# Side-chain replacements in a minibinder against a BolA family regulator

The target is a BolA family transcriptional regulator from Alphaproteobacteria.

Target sequence: MDESTIYKKLYHCFKPSILKIENESHLHKNHPQSPKSGNSHFSIVIKSETFHGLSRLDSQRKIYAALNEELKGELHALRIKILY

Starting binder sequence: DEVAEVARALFNGSRRERRRARRFLTRLADRLLREQGVRLSRRKRRELYRLFARFVADDAGYYSDAGKSLEDYFILALAVA

A model of the two together, with the target as the first chain:
Amino acid sequence: MDESTIYKKLYHCFKPSILKIENESHLHKNHPQSPKSGNSHFSIVIKSETFHGLSRLDSQRKIYAALNEELKGELHALRIKILY
Amino acid sequence: DEVAEVARALFNGSRRERRRARRFLTRLADRLLREQGVRLSRRKRRELYRLFARFVADDAGYYSDAGKSLEDYFILALAVA
């Protein structure tokens, strides 16, 4: 799983007007509990009409659900900024 | 700062401290499930406990400015489980 996979899933689910993804795994690669791959930690900036009227937590819940397969496996943490 | 204490125990704690923190989160998850009236299979409960502890350790431990409560992490883990 890589940045492209996350981008495609979020784009498909939310059709965002803004979607920026940065791989931040290098900042945590020396942690003993981190996976050996460089795809464990990402930051996301996203703006989508699908979040209109939702709380920040509800919006994050939808993002987590969209990436549930990845979050069960290699993806350990997401720093998410939602633009309303 | 309850989130920071739990995350530190999971992230940097001794074997005993990590075990105590995981047990605390499991009991908290069970209480929150009862309060919300949510019933999960044994398999999904096991996954919820694993993800809850992982999200607390990996998000709050790695991103010190995450700004989430333990209940927030529970809700996110439940959405994934």
């Amino acid at each position: 799983m890589d940045e492209s996979t996350i981008y495609k899933k979020l784009y498909h689910c939310f059709k965002p007007s803004i979607l920026k993804i940065e791989n931040e795994s290098h900042l945590h690669k020396n942690h003993p509990q981190s996976p050996k791959s460089g795809n464990s930690h990402f930051s996301i900036v996203i703006k989508s009409e699908t979040f209109h009227g939702l709380s920040r937590l509800d919006s994050q819940r939808k993002i987590y659900a969209a990436l549930n397969e990845e979050l069960k496996g290699e993806l350990h943490a997401l720093r998410i900024k939602i633009l309303y | 700062d309850e989130v920071a204490e739990v995350a530190r125990a999971l992230f940097n704690g001794s074997r005993r401290e990590r075990r105590r923190a995981r047990r605390f989160l499991t009991r908290l998850a069970d209480r929150l499930l009862r309060e919300q009236g949510v019933r999960l299979s044994r398999r999904k409960r096991r996954e919820l406990y694993r993800l809850f502890a992982r999200f607390v350790a990996d998000d709050a431990g790695y991103y010190s400015d995450a700004g989430k409560s333990l209940e927030d992490y529970f809700i996110l883990a439940l959405a994934v489980a």

All structures and binding outcomes here are computed, not measured.

## Step 1: L76W

Leu76, in the binder's fourth helix, rests against target Leu57, Gln60, Arg61 and Tyr64. Compared with the starting sequence, the predicted binding outcome for L76W is a large loss.

The variant cannot be placed reliably on the target. Leucine already meets this target helix closely, so the much larger indole ring probably has no room. The starting sequence remains the working design.

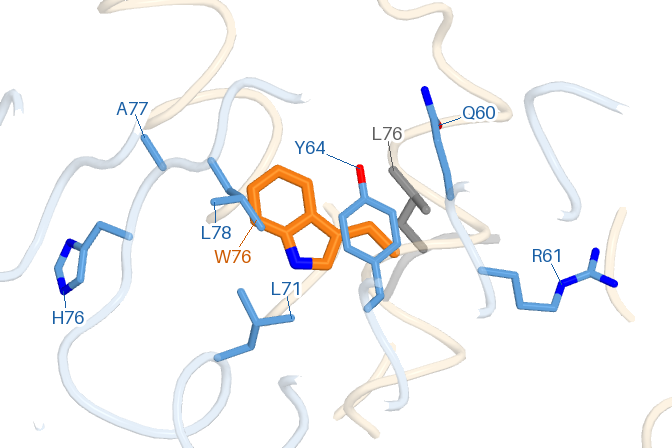
L76W near target Gln60, Arg61 and Tyr64, with the old side chain in gray, the new one in orange and target residues in blue. Here and below, any dashes link polar atoms that lie close in one sampled model; the text goes by what most predictions agree on, which may be fewer bonds.

## Step 2: Y62R

Tyr62, in the binder's third helix, touches target His28, His31 and His41 and hydrogen-bonds to Ser34. The modelled grip of the Y62R variant tightens, and it becomes the working design.

Arg62 finds no lasting partner. Binder Tyr63 picks up target His28, while binder Arg54 loses its bond to the target's Gly73 backbone and binder Asp58 loses its packing against target His76. These contacts do not explain the gain.

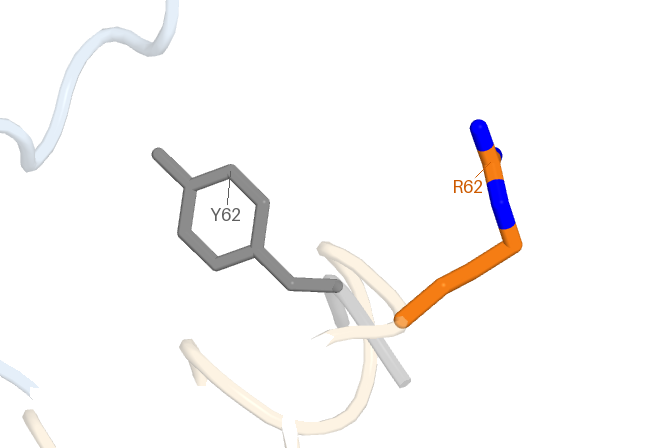
Y62R, with the previous binder overlaid on the new pose and no target residue near enough to draw.

## Step 3: A66Q

Ala66 sits in a binder loop and has no consistent contact with the target. Introducing A66Q is predicted to decrease affinity sharply.

No dependable complex emerges, and the contacts offer no reason why this position should matter so much. The working design keeps Ala66.

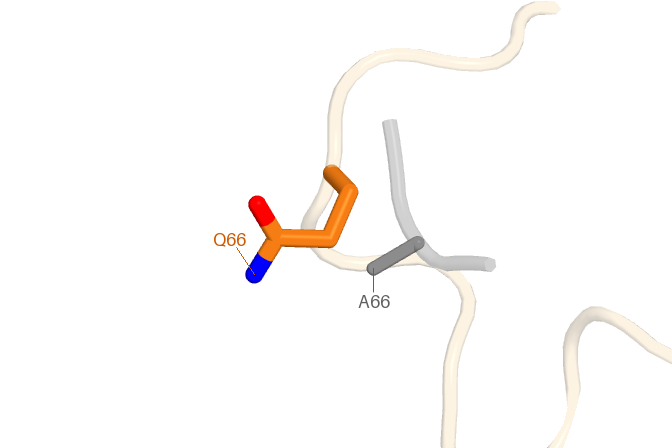
A66Q overlaid on the working design's pose, with no target residue near enough to draw.

## Step 4: F11Q, R62Y and A66Q

Phe11, in the binder's first helix, lies against target His31 and Pro32, while binder Arg62 and Ala66 have no regular partners. In silico, the three replacements together should raise affinity, and all are carried forward.

Gln11 gives up the phenylalanine's contacts, Tyr62 returns to target His28 and His31, and Gln66 reaches target Arg79. The Arg54 and Asp58 contacts lost in step 2 return, binder Ile75 meets target Leu57, and binder Lys68 loses a hydrogen bond to target Gln60.

No single replacement can take the credit. A66Q did very badly in step 3, so its effect seems to depend on what occupies binder positions 11, 62 or both.

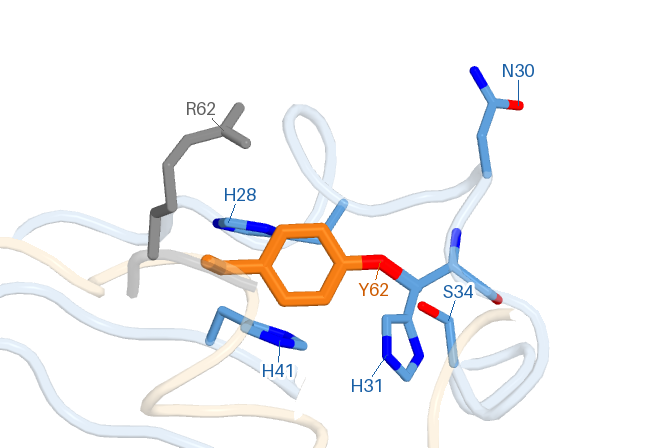
R62Y beside target His28, His31, Ser34 and His41.

## Step 5: F55V

Phe55, in the binder's third helix, sits against target Tyr64 and Leu71. With F55V, the binder is expected to grip the target far worse.

The bound arrangement becomes uncertain. Valine is hydrophobic too, but probably too short to cover the patch that the ring reaches. Phe55 stays.

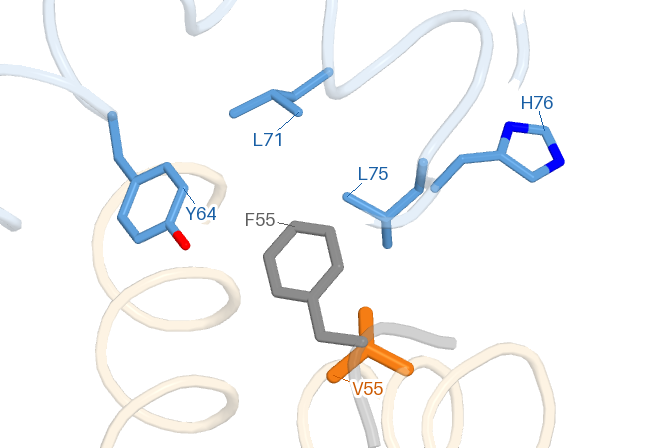
F55V facing target Tyr64, Leu71, Leu75 and His76.

## Step 6: Y63F, Q66R and K68Q

All three positions are in the binder's loop. Tyr63 hydrogen-bonds to target Glu24 and touches His28, His41, Ala77, Leu78 and Arg79. Gln66 also meets target Arg79, and Lys68 grazes target Gln60. The triple-replacement form is predicted to grip much less tightly and is dropped.

It has no trustworthy pose to inspect. Losing the bond to Glu24 and placing a positive charge near Arg79 could both hurt, but this step cannot separate them.

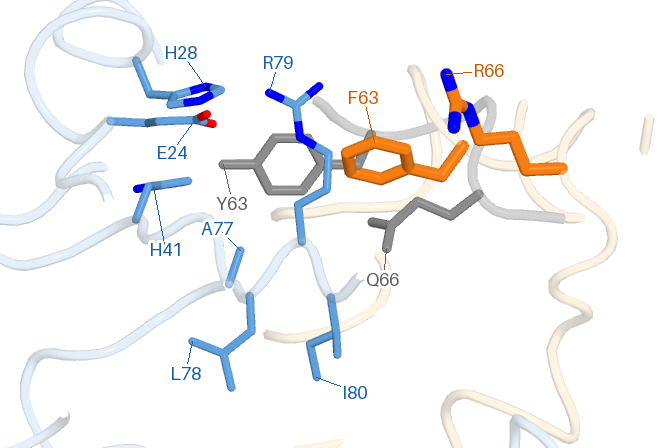
Y63F and Q66R overlaid on the working design's pose, near target Glu24, His41 and Arg79.

## Step 7: F55V, Q66M and D72W

Binder Phe55 covers target Tyr64 and Leu71, Gln66 touches target Arg79, and Asp72, in the binder's fourth helix, leans on target Leu57. Against the working design, the computed outcome is a heavy loss, so none of the replacements is kept.

The variant finds no convincing fit. F55V alone is similarly damaging, so this says little about Met66 or Trp72.

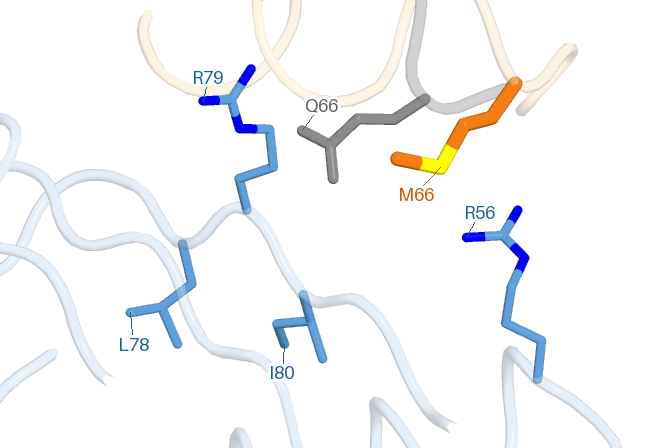
Q66M overlaid on the working design's pose, near target Arg56, Leu78, Arg79 and Ile80.

## Step 8: D65E

Asp65, in the binder's loop, has no stable target partner. The predicted grip of the D65E variant neither tightens nor loosens appreciably, and the working design keeps Asp65.

The longer glutamate forms a salt bridge with target Arg79. Binder Tyr62 also gains target Leu27, while binder Tyr63 loses target His28. A new ion pair need not pay off: here the cost of shedding water and ordering a flexible side chain may cancel the attraction.

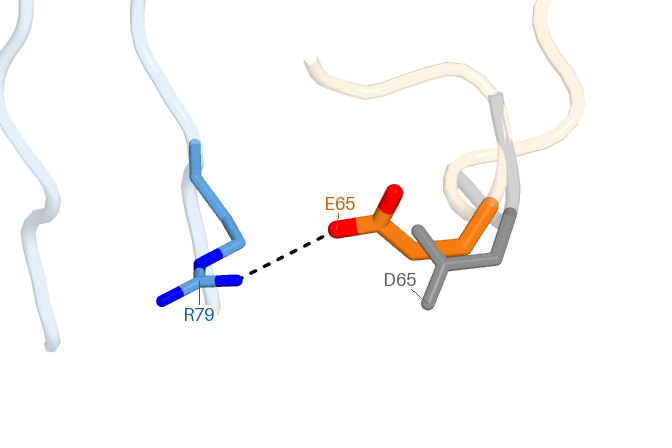
D65E next to target Arg79.

## Step 9: Y63F

Binder Tyr63 hydrogen-bonds to target Glu24 and nestles among His28, His41, Ala77, Leu78 and Arg79. Introducing Y63F alone decreases the predicted affinity, so tyrosine stays.

Phe63 keeps most of the packing but loses Glu24 and His28, while binder Lys68 gains a hydrogen bond to target Gln60. The ring seems sufficient to hold the pose, with the hydroxyl adding a useful bond to the carboxylate. The milder loss than in step 6 suggests that the other replacements there added to the damage.

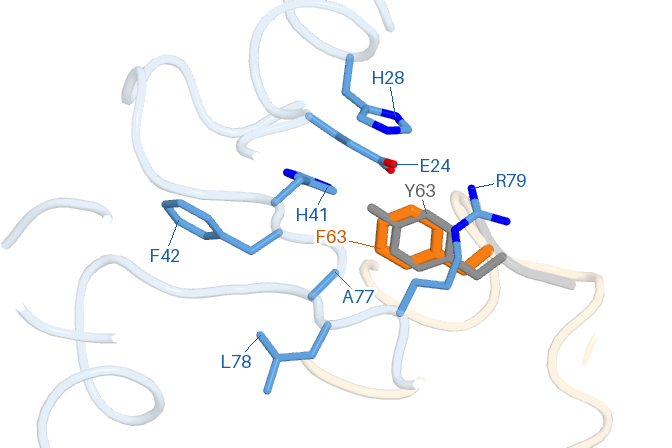
Y63F among target Glu24, His28, His41, Ala77, Leu78 and Arg79.

## Step 10: F55I

Binder Phe55 lays its ring against target Tyr64 and Leu71. In silico, F55I should lower affinity greatly, and it is not kept.

As with valine, no clear binding mode appears, so hydrophobicity alone is apparently not enough. Both beta-branched residues lack phenylalanine's reach and flat face.

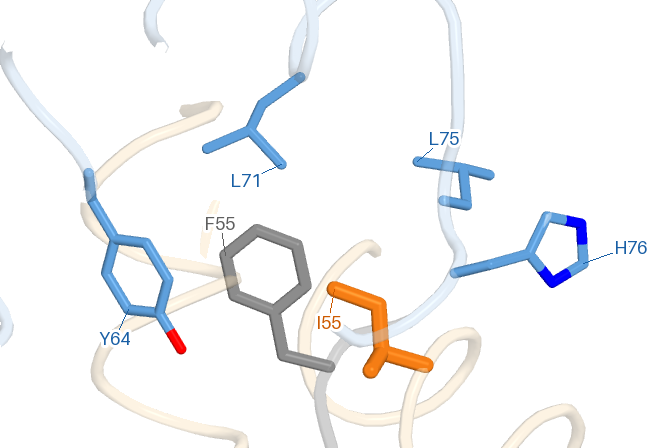
F55I facing target Tyr64, Leu71, Leu75 and His76.

## Step 11: D58Y

Asp58, in the binder's third helix, hydrogen-bonds to target His31 and His76 and lies against the latter. With D58Y, the modelled binder grips worse, so Asp58 remains.

Tyr58 still touches target His76, adds Gln33 and Pro35, and bonds to the Gln33 backbone. Binder Lys68 also bonds to target Gln60, and binder Ala79 settles against target Arg61. Both histidine hydrogen bonds are gone, however, and they are probably worth more than the added contacts.

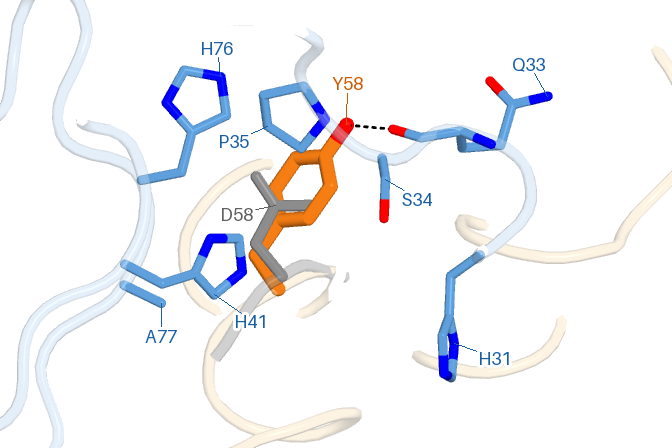
D58Y near target His31, Gln33, Pro35 and His76.

## Step 12: R54F, D58L and V80M

Arg54, in the binder's third helix, bonds to the backbone of target Leu71 and Gly73 and touches His76. Binder Asp58 holds target His31 and His76. Val80, in the binder's fourth helix, fits among target Tyr64, Asn68, Leu71 and Lys72. This form of the binder is expected to grip far less tightly and is set aside.

Its position on the target is unresolved. Phenylalanine and leucine cannot make the old side-chain hydrogen bonds, and methionine may crowd the valine's site, but their shares of the loss are unknown.

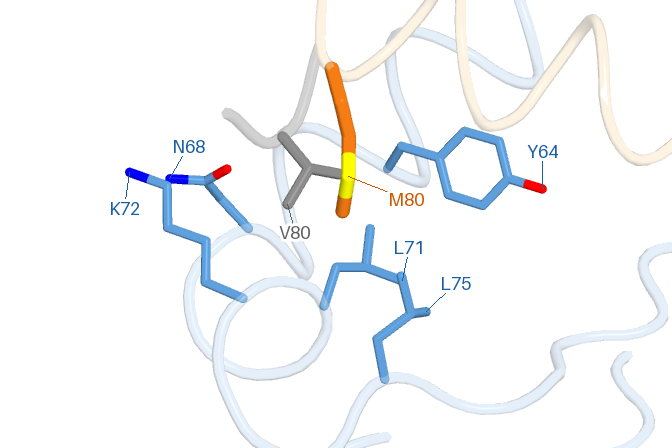
V80M among target Tyr64, Asn68, Leu71 and Lys72.

## Step 13: F55N, D58L and L76Q

Binder Phe55 and Leu76 both meet the target helix around Tyr64, while binder Asp58 bonds to target His31 and His76. The predicted outcome is a large loss relative to the working design, which stays unchanged.

No reliable complex is modelled. The combination puts polar amides at hydrophobic contacts and a hydrocarbon at a polar one, a plausible mismatch at all three sites.

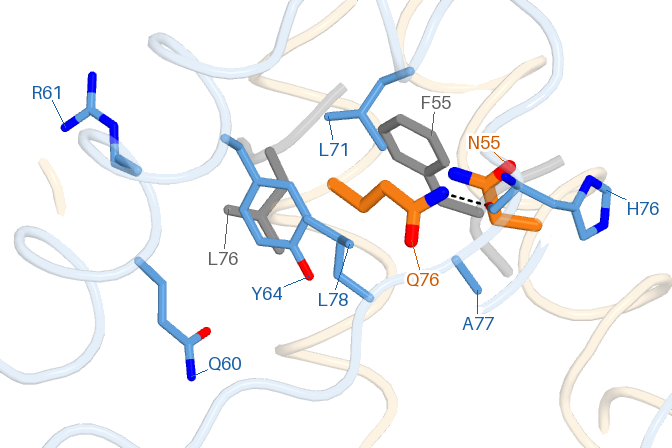
L76Q and F55N around target Gln60, Arg61, Tyr64 and Leu71.

## Step 14: R54Q, D59V and V80S

Binder Arg54 bonds to the target backbone at Leu71 and Gly73. Asp59, on the same binder helix, touches target Ala77 and bonds to the Leu78 backbone. Binder Val80 sits by target Tyr64, Asn68, Leu71 and Lys72. The variant's computed grip loosens greatly, and it is discarded.

It does not dock with any certainty. Lost backbone bonds and weaker hydrophobic packing are likely contributors, though neither is isolated.

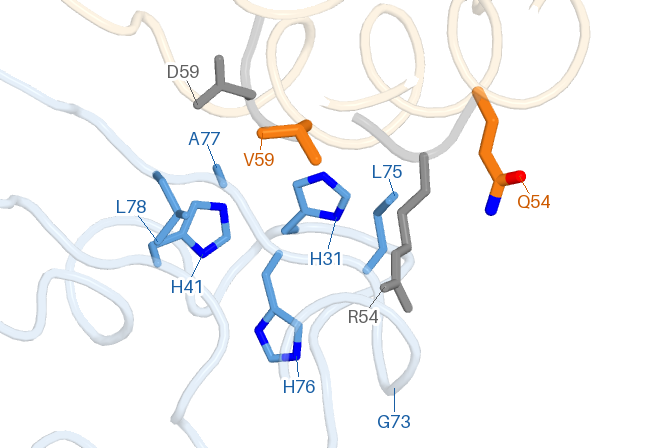
R54Q and D59V near target Gly73, His76, Ala77 and Leu78.

## Step 15: D59Y, Y62Q and A79L

Binder Asp59 engages target Ala77 and Leu78, Tyr62 rests on target His28 and His31, and Ala79, in the binder's fourth helix, only brushes target Arg61 and Ala65. Introducing these replacements is predicted to decrease affinity steeply, so none carries forward.

The pose is too uncertain to read. Larger residues at binder positions 59 and 79 may hold the surfaces apart. Losing the Tyr62 ring is a less obvious cause, given step 2.

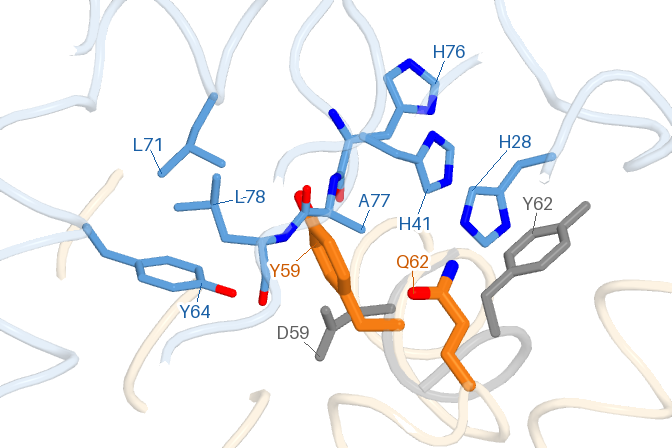
Y62Q and D59Y overlaid on the working design's pose, near target His28, His41, Ala77 and Leu78.

## Step 16: A81V

Ala81, the binder's C-terminal residue, makes glancing contact with target Lys72. The A81V form is predicted to grip more tightly and becomes the working design.

Val81 still only skims Lys72, but Glu47, in the binder's third helix, now lies against that lysine. The benefit may be indirect, perhaps a small shift in the helices, since valine's own contact does not explain it.

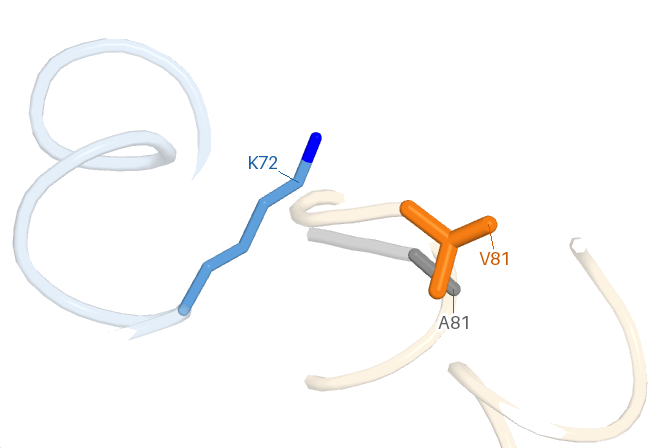
A81V beside target Lys72.

## What this target wants from a binder

The best design in the series carries F11Q, A66Q and A81V. It has a confidently modelled interface and is predicted to bind far better than the starting sequence.

Final binder sequence: DEVAEVARALQNGSRRERRRARRFLTRLADRLLREQGVRLSRRKRRELYRLFARFVADDAGYYSDQGKSLEDYFILALAVV

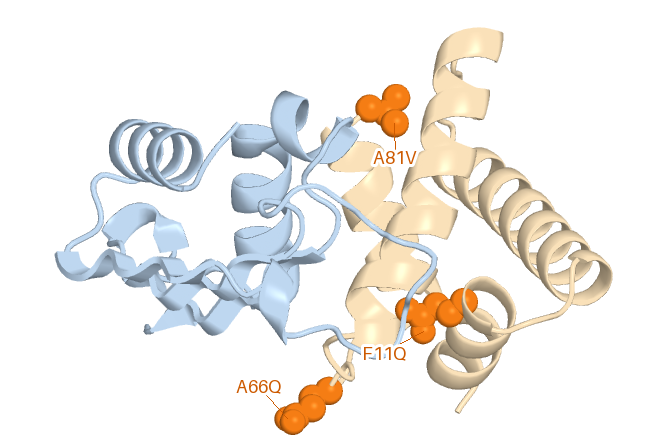
The final complex, with the target in pale blue, the binder in pale orange and the side chains that differ from the start as orange spheres.

The predictions favor closely fitted hydrophobic residues against the target helix around Tyr64 and Leu71: binder Phe55, Leu76 and Val80. Avoid valine or isoleucine at 55 and tryptophan at 76. The case for Val80 is less direct, since it changes only in combinations.

They also favor specific polar partners beside that patch. Binder position 63 prefers tyrosine, with its ring against the target strands and its hydroxyl toward target Glu24. Position 58 prefers a compact aspartate to tyrosine beside target His76. Binder Arg54 and Asp59 bond to the target backbone and look worth keeping, although neither is replaced alone.

The predicted gains come from binder positions 11, 62, 66 and 81, around this core, and can depend on context, as Gln66 shows. Keep the core, vary its edges, and do not assume that a new salt bridge or extra packing will improve predicted binding.